# Varying a minibinder against a Nocardioides cystatin

The target is proteinase inhibitor I25 cystatin from Nocardioides, or possibly one domain of it, and the binder is a helical protein of 63 residues. All structures and binding outcomes here are computational predictions, and none comes from an assay.

Target sequence: MKFHRELAYEAGSAEVFAMLADPAFREKVAAAQDVVSIDVTSTPNGEGMSILNDQVQNTAGLPALAKKIAGETTQAIIREEWADATSGTYEIVAPGKPTKATGTVKLVADGGVTRHVFDLEVTVKVPLIAGKLEKLMADNIDAGMSVEHSVGVAWLKGNR

Starting binder sequence: MTKKEIIEKIVDLWEEFVKLRGISPWKGGPIILPIGDELVKMSEKTLLEIYEEMKKIVEEEKQ

In silico complex, binder last:
Amino acid sequence: MKFHRELAYEAGSAEVFAMLADPAFREKVAAAQDVVSIDVTSTPNGEGMSILNDQVQNTAGLPALAKKIAGETTQAIIREEWADATSGTYEIVAPGKPTKATGTVKLVADGGVTRHVFDLEVTVKVPLIAGKLEKLMADNIDAGMSVEHSVGVAWLKGNR
Amino acid sequence: MTKKEIIEKIVDLWEEFVKLRGISPWKGGPIILPIGDELVKMSEKTLLEIYEEMKKIVEEEKQ
Repeated sequence: MKFHRELAYEAGSAEVFAMLADPAFREKVAAAQDVVSIDVTSTPNGEGMSILNDQVQNTAGLPALAKKIAGETTQAIIREEWADATSGTYEIVAPGKPTKATGTVKLVADGGVTRHVFDLEVTVKVPLIAGKLEKLMADNIDAGMSVEHSVGVAWLKGNR
Repeated sequence: MTKKEIIEKIVDLWEEFVKLRGISPWKGGPIILPIGDELVKMSEKTLLEIYEEMKKIVEEEKQ
């Protein structure tokens, strides 16, 4: 399933890239997303960066029956490999689960606005219901990016 | 109902429960419907039992 999202910031691309490269920003986003724990590293790589974001997410909103089936928590690993300060690859996987999102991430500057652009293919390899789960995963990714956007807007205004 | 239809109804009830609780669908944790890949491994009998229990849970939440 194809997924596209753009997060617009009233800031230059260098400032947005610096925000994305800062582990503290990633930790603040995870906290706003109610993530149980996060272990994130950001490593310079030429003009770009490598991001490894290892998260434990909760199932706290689920009914007791669903928690019994799914467990108390789930793991998500997000990898970003930025070839330079404007473009890279983006991958979300869940270890032991037949699901991933893969594609590209970009910063596109236009005047005083920088757009953080995601183009992903969401794949859930669960027989019978793959399409339904792919849509739910895409909707959840989209909701998480809206939270990231709110944190990013505040961050760029100095609320860190 | 088919196995597929039972599973789809369970997933729909789960989405309804999350919505009734006012919980944003997994903020930033998009990645798993944590029960989807387990449901497809279950027998039709077990799936029907889960379906009936999910219906009760959602109905109680509406009150």

The starting binder meets the target with three helices. Helix 1 runs past the target's Leu128, Ile129, Lys132 and Leu136 and reaches its Leu62 and Pro63, with a salt bridge from binder Asp12 to target Lys132. Helix 2 sets Ile31 against the target's Ala76, Ile92, Ala94 and Met137, and Ile35 against its Ile69 and Ala70. Helix 3 rests on the target's Pro63 and Leu65.

Each variant is made from the current lead, the best design so far, and compared with it.

## Alanine in place of Glu53

Against the target, the variant with alanine in place of Glu53 is predicted to perform worse than the starting design. Binder Glu53 lies against target Leu65, whereas the variant has no reliable pose. Glutamate has a nonpolar stem beneath its charge, and alanine may be too short to supply that contact. The mutation is dropped.

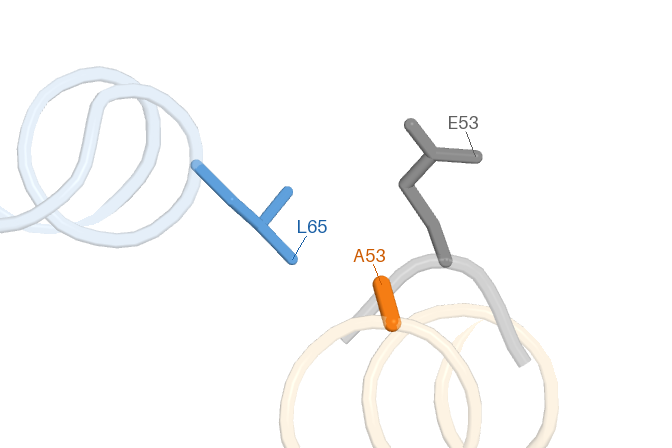
Alanine in place of binder Glu53 near target Leu65, with the old side chain gray, the new one orange and target residues blue. Here and below, any dashes link polar atoms that lie close in one sampled model; a bond that most other predictions lack is treated as absent in the text.

## Methionine in place of Ile35

Methionine in place of Ile35 gives about the same predicted affinity. The isoleucine sits against the target's Ile69 and Ala70, while methionine only grazes Ile69. Binder Leu39 now meets Ile69, which may compensate. The lead keeps isoleucine.

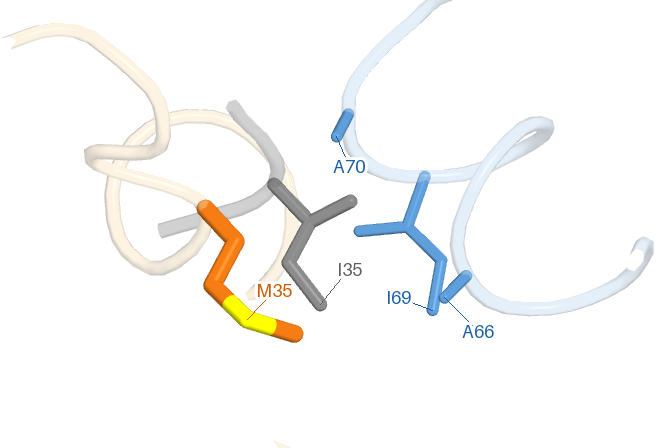
Methionine in place of binder Ile35, with target Ala66, Ile69 and Ala70.

## Valine in place of Ile32, lysine in place of Glu53

In this binder, valine in place of Ile32 with lysine in place of Glu53 leaves modelled binding essentially unaltered. Valine finds target Met137, where isoleucine has no consistent contact, but binder Ile31 loses the target's Ala76, Ile92 and Met137. Lysine still touches target Leu65 despite the reversed charge, suggesting that length matters more than charge at position 53. Neither mutation is kept.

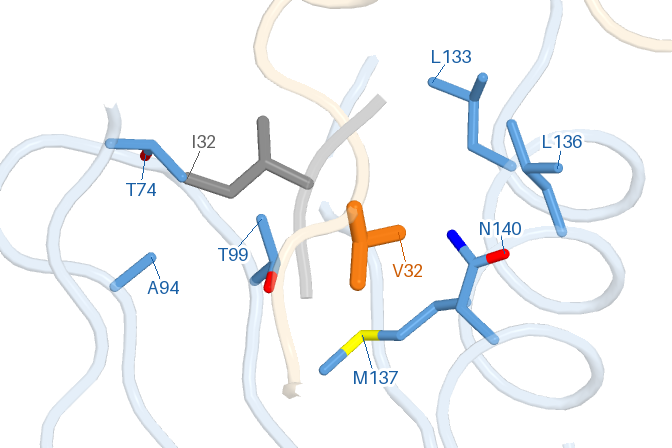
Valine in place of binder Ile32, with surrounding target residues including Leu133, Leu136 and Met137.

## Aspartate in place of Glu53, phenylalanine in place of Ile57

Aspartate in place of Glu53 with phenylalanine in place of Ile57 is expected to weaken binding. The original residues cover the target's Leu65 and Pro63 respectively, and the variant cannot be placed with confidence. Aspartate is short, like alanine, which fits a need for reach at position 53, but the bulky phenylalanine could equally be responsible. Both are dropped.

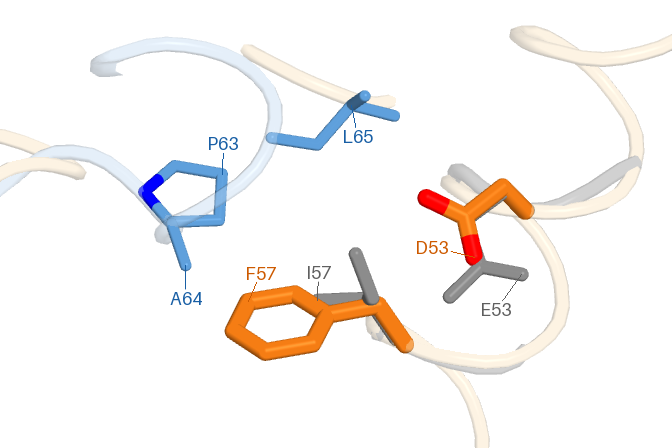
Aspartate in place of binder Glu53 and phenylalanine in place of Ile57, laid onto the earlier design's pose beside target Pro63, Ala64 and Leu65.

## Glutamate in place of Asp37

The variant with glutamate in place of Asp37 is predicted to outperform the current lead. Glutamate keeps aspartate's contact with target Pro98 but gives up its salt bridge to target Lys97, and the pose shifts. Binder Arg21 now hydrogen-bonds to the backbone of target Gly61, binder Ile23 meets target Leu62, and binder Pro25 meets target Ala143. Binder Trp26 leaves target Asn140, and binder Ile31 leaves target Ala76 and Ile92. The benefit probably comes from this reseating, and the variant becomes the lead.

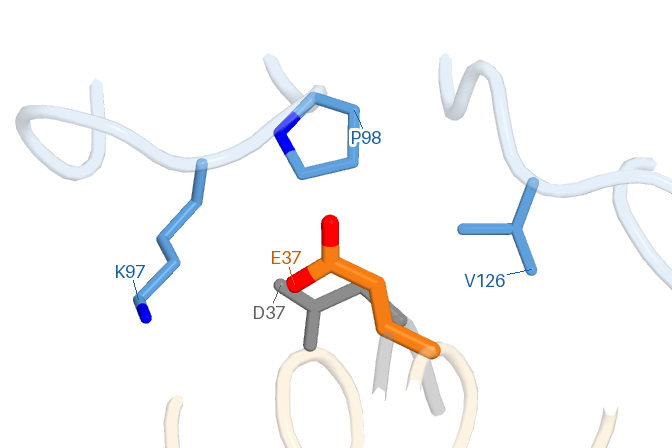
Glutamate in place of binder Asp37, with target Lys97, Pro98 and Val126.

## Methionine in place of Glu38

Methionine in place of Glu38 brings a loss of predicted affinity. Both side chains lie against target Ile69, and binder Leu33 even gains target Met137, so the contacts do not explain the result. Glutamate stays.

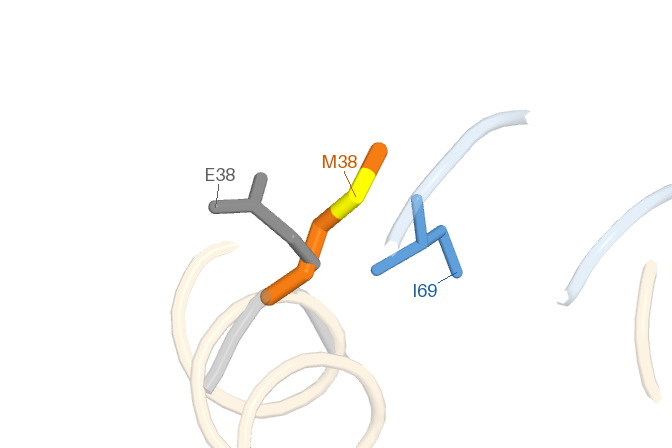
Methionine in place of binder Glu38, beside target Ile69.

## Glutamine in place of Glu8

Glutamine in place of Glu8 reduces computed binding. Glutamate rests against target Lys132, whereas glutamine only brushes that residue and target Ile129. Removing a negative charge near a lysine plausibly costs some attraction. Other contacts also rearrange, with binder Lys27 losing a hydrogen bond to target Asn58. The mutation is discarded.

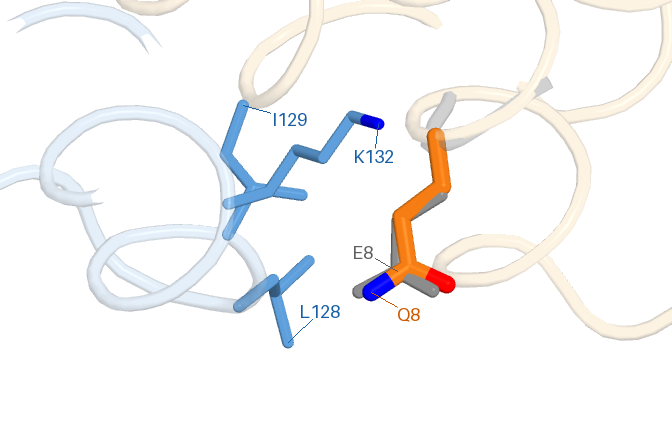
Glutamine in place of binder Glu8, with target Leu128, Ile129 and Lys132.

## Tyrosine in place of Arg21

Tyrosine in place of Arg21 is expected to weaken binding greatly. The arginine hydrogen-bonds to the backbone of target Gly61, and with tyrosine no trustworthy pose emerges. A long, flexible hydrogen-bond donor suits an exposed loop backbone, and a rigid ring may be unable to take the same position. Arginine stays.

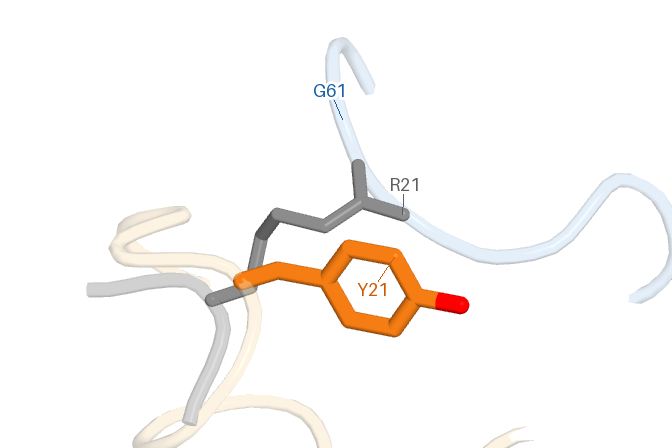
Tyrosine in place of binder Arg21, laid onto the earlier design's pose near target Gly61.

## Alanine in place of Gly28

The variant with alanine in place of Gly28 is predicted to perform far better than the current lead. The position makes little contact either way: glycine skims target Asn140, and alanine skims target Leu62. Elsewhere, binder Trp26 gains a hydrogen bond to target Gln33 and contact with target Gly144, while binder Met54 meets target Pro63. Alanine favors a helix more than glycine does, so it may steady helix 2 and help seat the tryptophan. This variant becomes the lead.

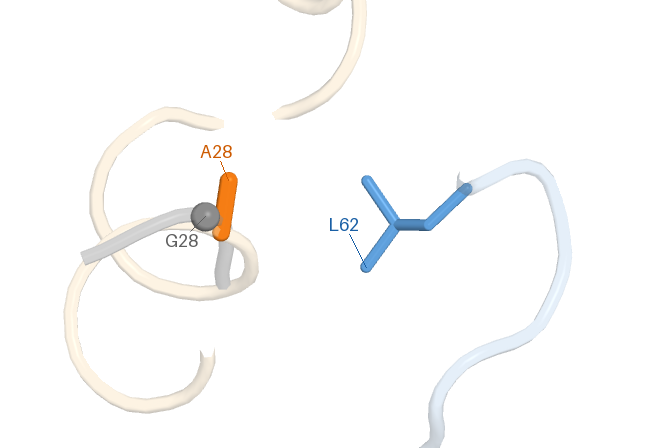
Alanine in place of binder Gly28, near target Leu62.

## Phenylalanine in place of Pro30

Phenylalanine in place of Pro30 yields a gain in predicted affinity. Proline hardly reaches target Thr74, while the ring settles against the target's Ala76, Ile92 and Met137. It probably helps by covering the hydrophobic patch that binder Ile31 occupied at the start. Binder Lys27 also gains a hydrogen bond to the backbone of target Asn58, although binder Trp26 loses its bond to target Gln33. The mutation joins the lead.

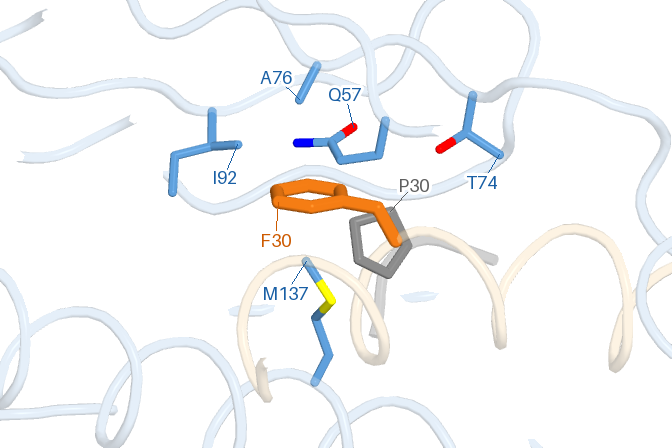
Phenylalanine in place of binder Pro30, with target Gln57, Thr74, Ala76, Ile92 and Met137.

## Phenylalanine in place of Glu15, tryptophan in place of Ile35

Together, phenylalanine in place of Glu15 and tryptophan in place of Ile35 reduce modelled binding. Phenylalanine keeps target Leu136, adds target Asn140 and removes a negative charge near target Asp139. Tryptophan keeps the target's Ala66, Ile69 and Ala70, adding Leu65 and a hydrogen bond to the Ala66 backbone. However, binder Val11, Trp26 and Ile32 lose the target's Lys132, Ile92 and Leu136 respectively. The added bulk may disturb the wider fit, though neither mutation can be singled out. Both are dropped.

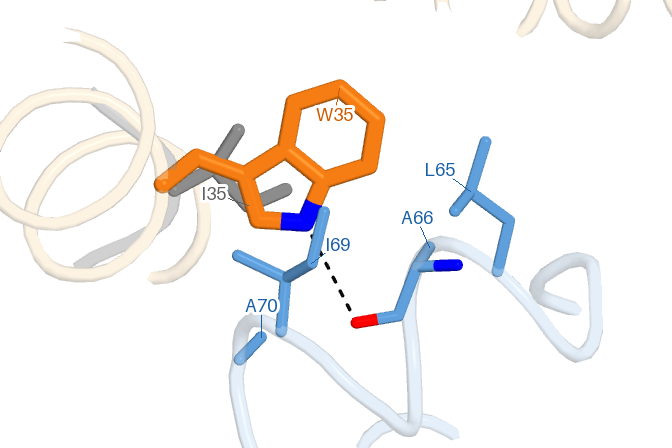
Tryptophan in place of binder Ile35, with target Leu65, Ala66, Ile69 and Ala70.

## Tyrosine in place of Val11, arginine in place of Lys27

Tyrosine in place of Val11 with arginine in place of Lys27 is expected to strengthen binding. Valine touches target Lys132, whereas tyrosine reaches the target's hydrophobic Leu133 and Leu136. Arginine preserves lysine's contact with target Gln57, its salt bridge to target Asp34 and its hydrogen bonds to the backbone of target Asn58 and Ala60. Its broad guanidinium group can serve several partners, and the residue adds further bonding to Asn58 and packing against Asp34 and Ala60. Binder Trp26 regains its bond to target Gln33, while binder Phe30 loses target Met137. Either mutation could account for the gain, and both enter the lead.

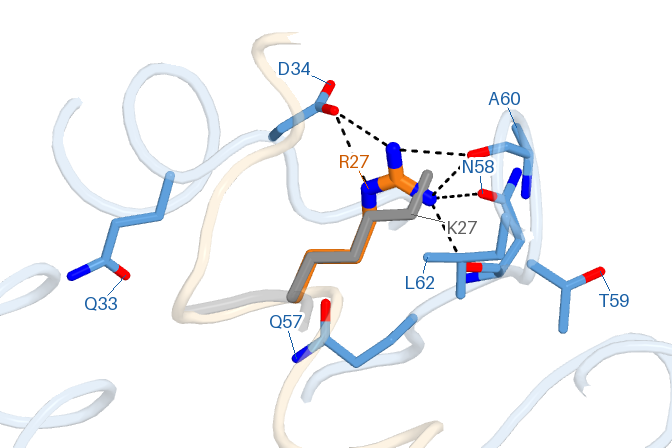
Arginine in place of binder Lys27, with nearby target residues including Asp34, Gln57, Asn58 and Ala60.

## Tyrosine in place of Phe17, tyrosine in place of Glu37

The variant with tyrosine in place of both Phe17 and Glu37 is predicted to perform worse than the current lead. Position 17 keeps the target's Leu62 and Pro63, and position 37 keeps its Pro98. Binder Tyr17 gains a hydrogen bond to the backbone of target Gly61, but binder Arg21 loses its own. The two may compete for that site, although the mutation at 37 could also be at fault. Neither is kept.

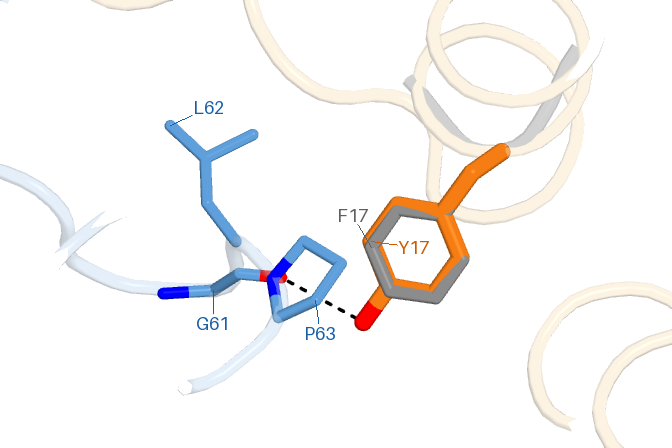
Tyrosine in place of binder Phe17, with target Gly61, Leu62 and Pro63.

## Asparagine in place of Val18, serine in place of Leu33

Asparagine in place of Val18 with serine in place of Leu33 lowers predicted affinity. Position 18 has only glancing contact around target Leu62 in either form. Leucine sits against the target's Leu133, Leu136 and Met137, while serine instead touches its Pro98 and hydrogen-bonds to its Thr99. Leaving that hydrophobic patch is a plausible cost, but the mutations are not tested separately. Both are dropped.

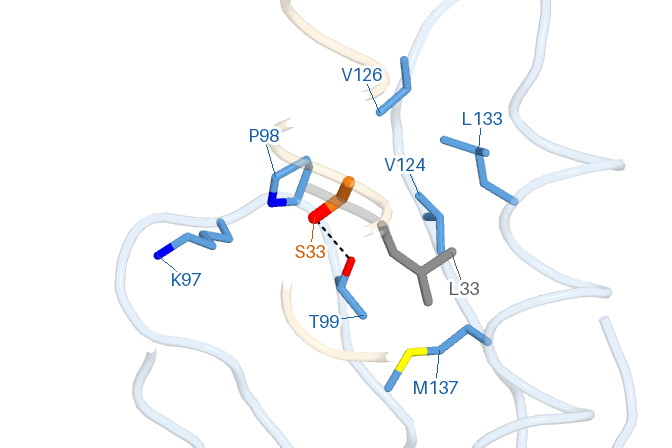
Serine in place of binder Leu33, with target residues including Pro98, Thr99, Leu133 and Met137.

## Leucine in place of Pro34

In this binder, leucine in place of Pro34 sharply reduces computed binding. Leucine keeps proline's contact with target Lys97 and adds target Thr74. Farther away, binder Pro25 loses target Asn140, and binder Trp26 loses target Ile92 and its bond to target Gln33. Proline often bends a helix, so it may give helix 2 the shape that seats those residues. It stays in the lead.

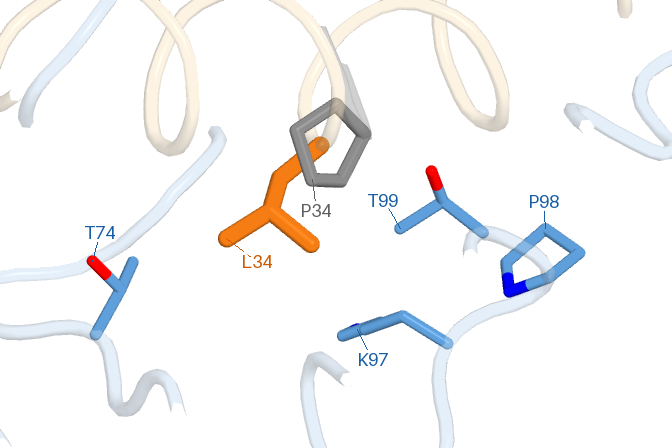
Leucine in place of binder Pro34, with target Thr74, Lys97, Pro98 and Thr99.

## Alanine in place of Ile23

Alanine in place of Ile23 is expected to weaken binding substantially. From a binder loop, isoleucine covers the target's Gly61 and Leu62, while alanine reaches only Gly61. The lost hydrophobic contact is a likely cause, and new contacts from binder Trp14 to the target's Pro63 and Ala66 apparently do not compensate. Isoleucine stays.

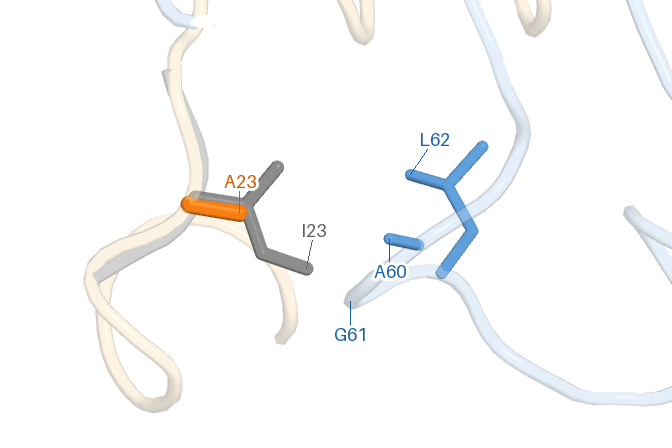
Alanine in place of binder Ile23, with target Ala60, Gly61 and Leu62.

## Alanine in place of Ile50

The variant with alanine in place of Ile50 is predicted to perform on par with the current lead. Alanine gives up most of isoleucine's contact with target Leu65, but binder Trp14 picks up that residue and target Pro63, perhaps offsetting the loss. The lead is unchanged.

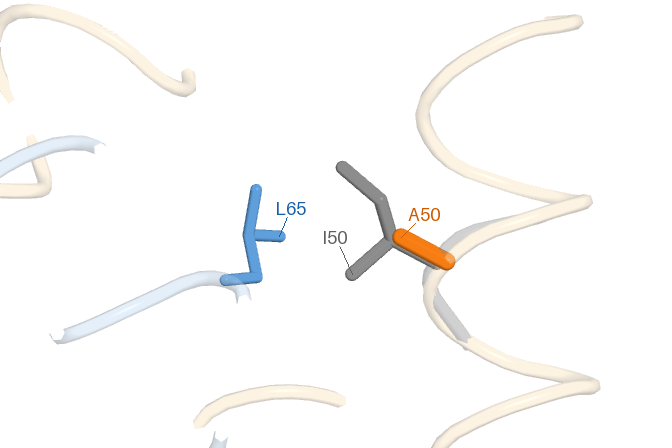
Alanine in place of binder Ile50, beside target Leu65.

## The resulting design

The best design carries tyrosine in place of Val11, arginine in place of Lys27, alanine in place of Gly28, phenylalanine in place of Pro30 and glutamate in place of Asp37. It is predicted to bind far better than the starting design, and its interface is modelled with confidence.

Final binder sequence: MTKKEIIEKIYDLWEEFVKLRGISPWRAGFIILPIGEELVKMSEKTLLEIYEEMKKIVEEEKQ

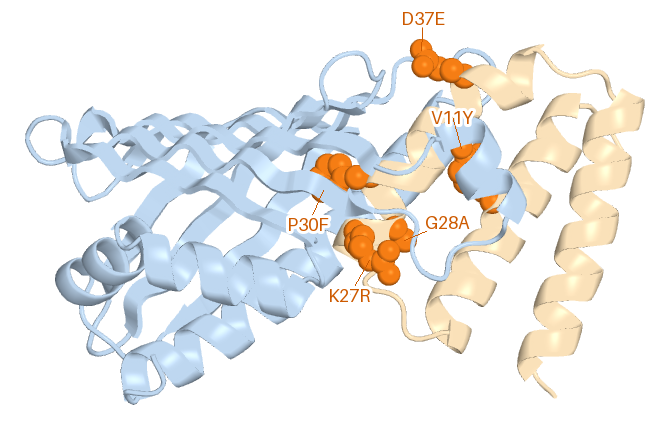
The whole final complex, with the target pale blue, the binder pale orange and side chains that differ from the start as orange spheres.

## What this target wants from a binder

The predictions favor an interface centered on helix 2. Binder Trp26, never itself varied, lies against the target's Ile78, Ile92, Ile141 and Gly144 and hydrogen-bonds to its Gln33 and Gln55. Around it, they favor helix-forming alanine at 28, an aromatic ring at 30 for target Ala76 and Ile92, proline at 34 and glutamate at 37 and 38. Paired mutations give less certain support to arginine at 27 for target Asp34 and Asn58, and to tyrosine at 11 and leucine at 33 for target Leu133 and Leu136.

At the target's Gly61 and Leu62, the predictions favor arginine at binder position 21 to bond to the backbone and a sizeable hydrophobic residue at 23. Near target Lys132, they favor a negative charge at binder position 8. Binder position 35 tolerates methionine and position 50 alanine, while 53 appeared to need a long side chain in the starting pose.

The clearest things to avoid are tyrosine at 21, alanine at 23 and leucine at 34. More generally, the predictions argue against added bulk that wins a local contact while unseating Trp26.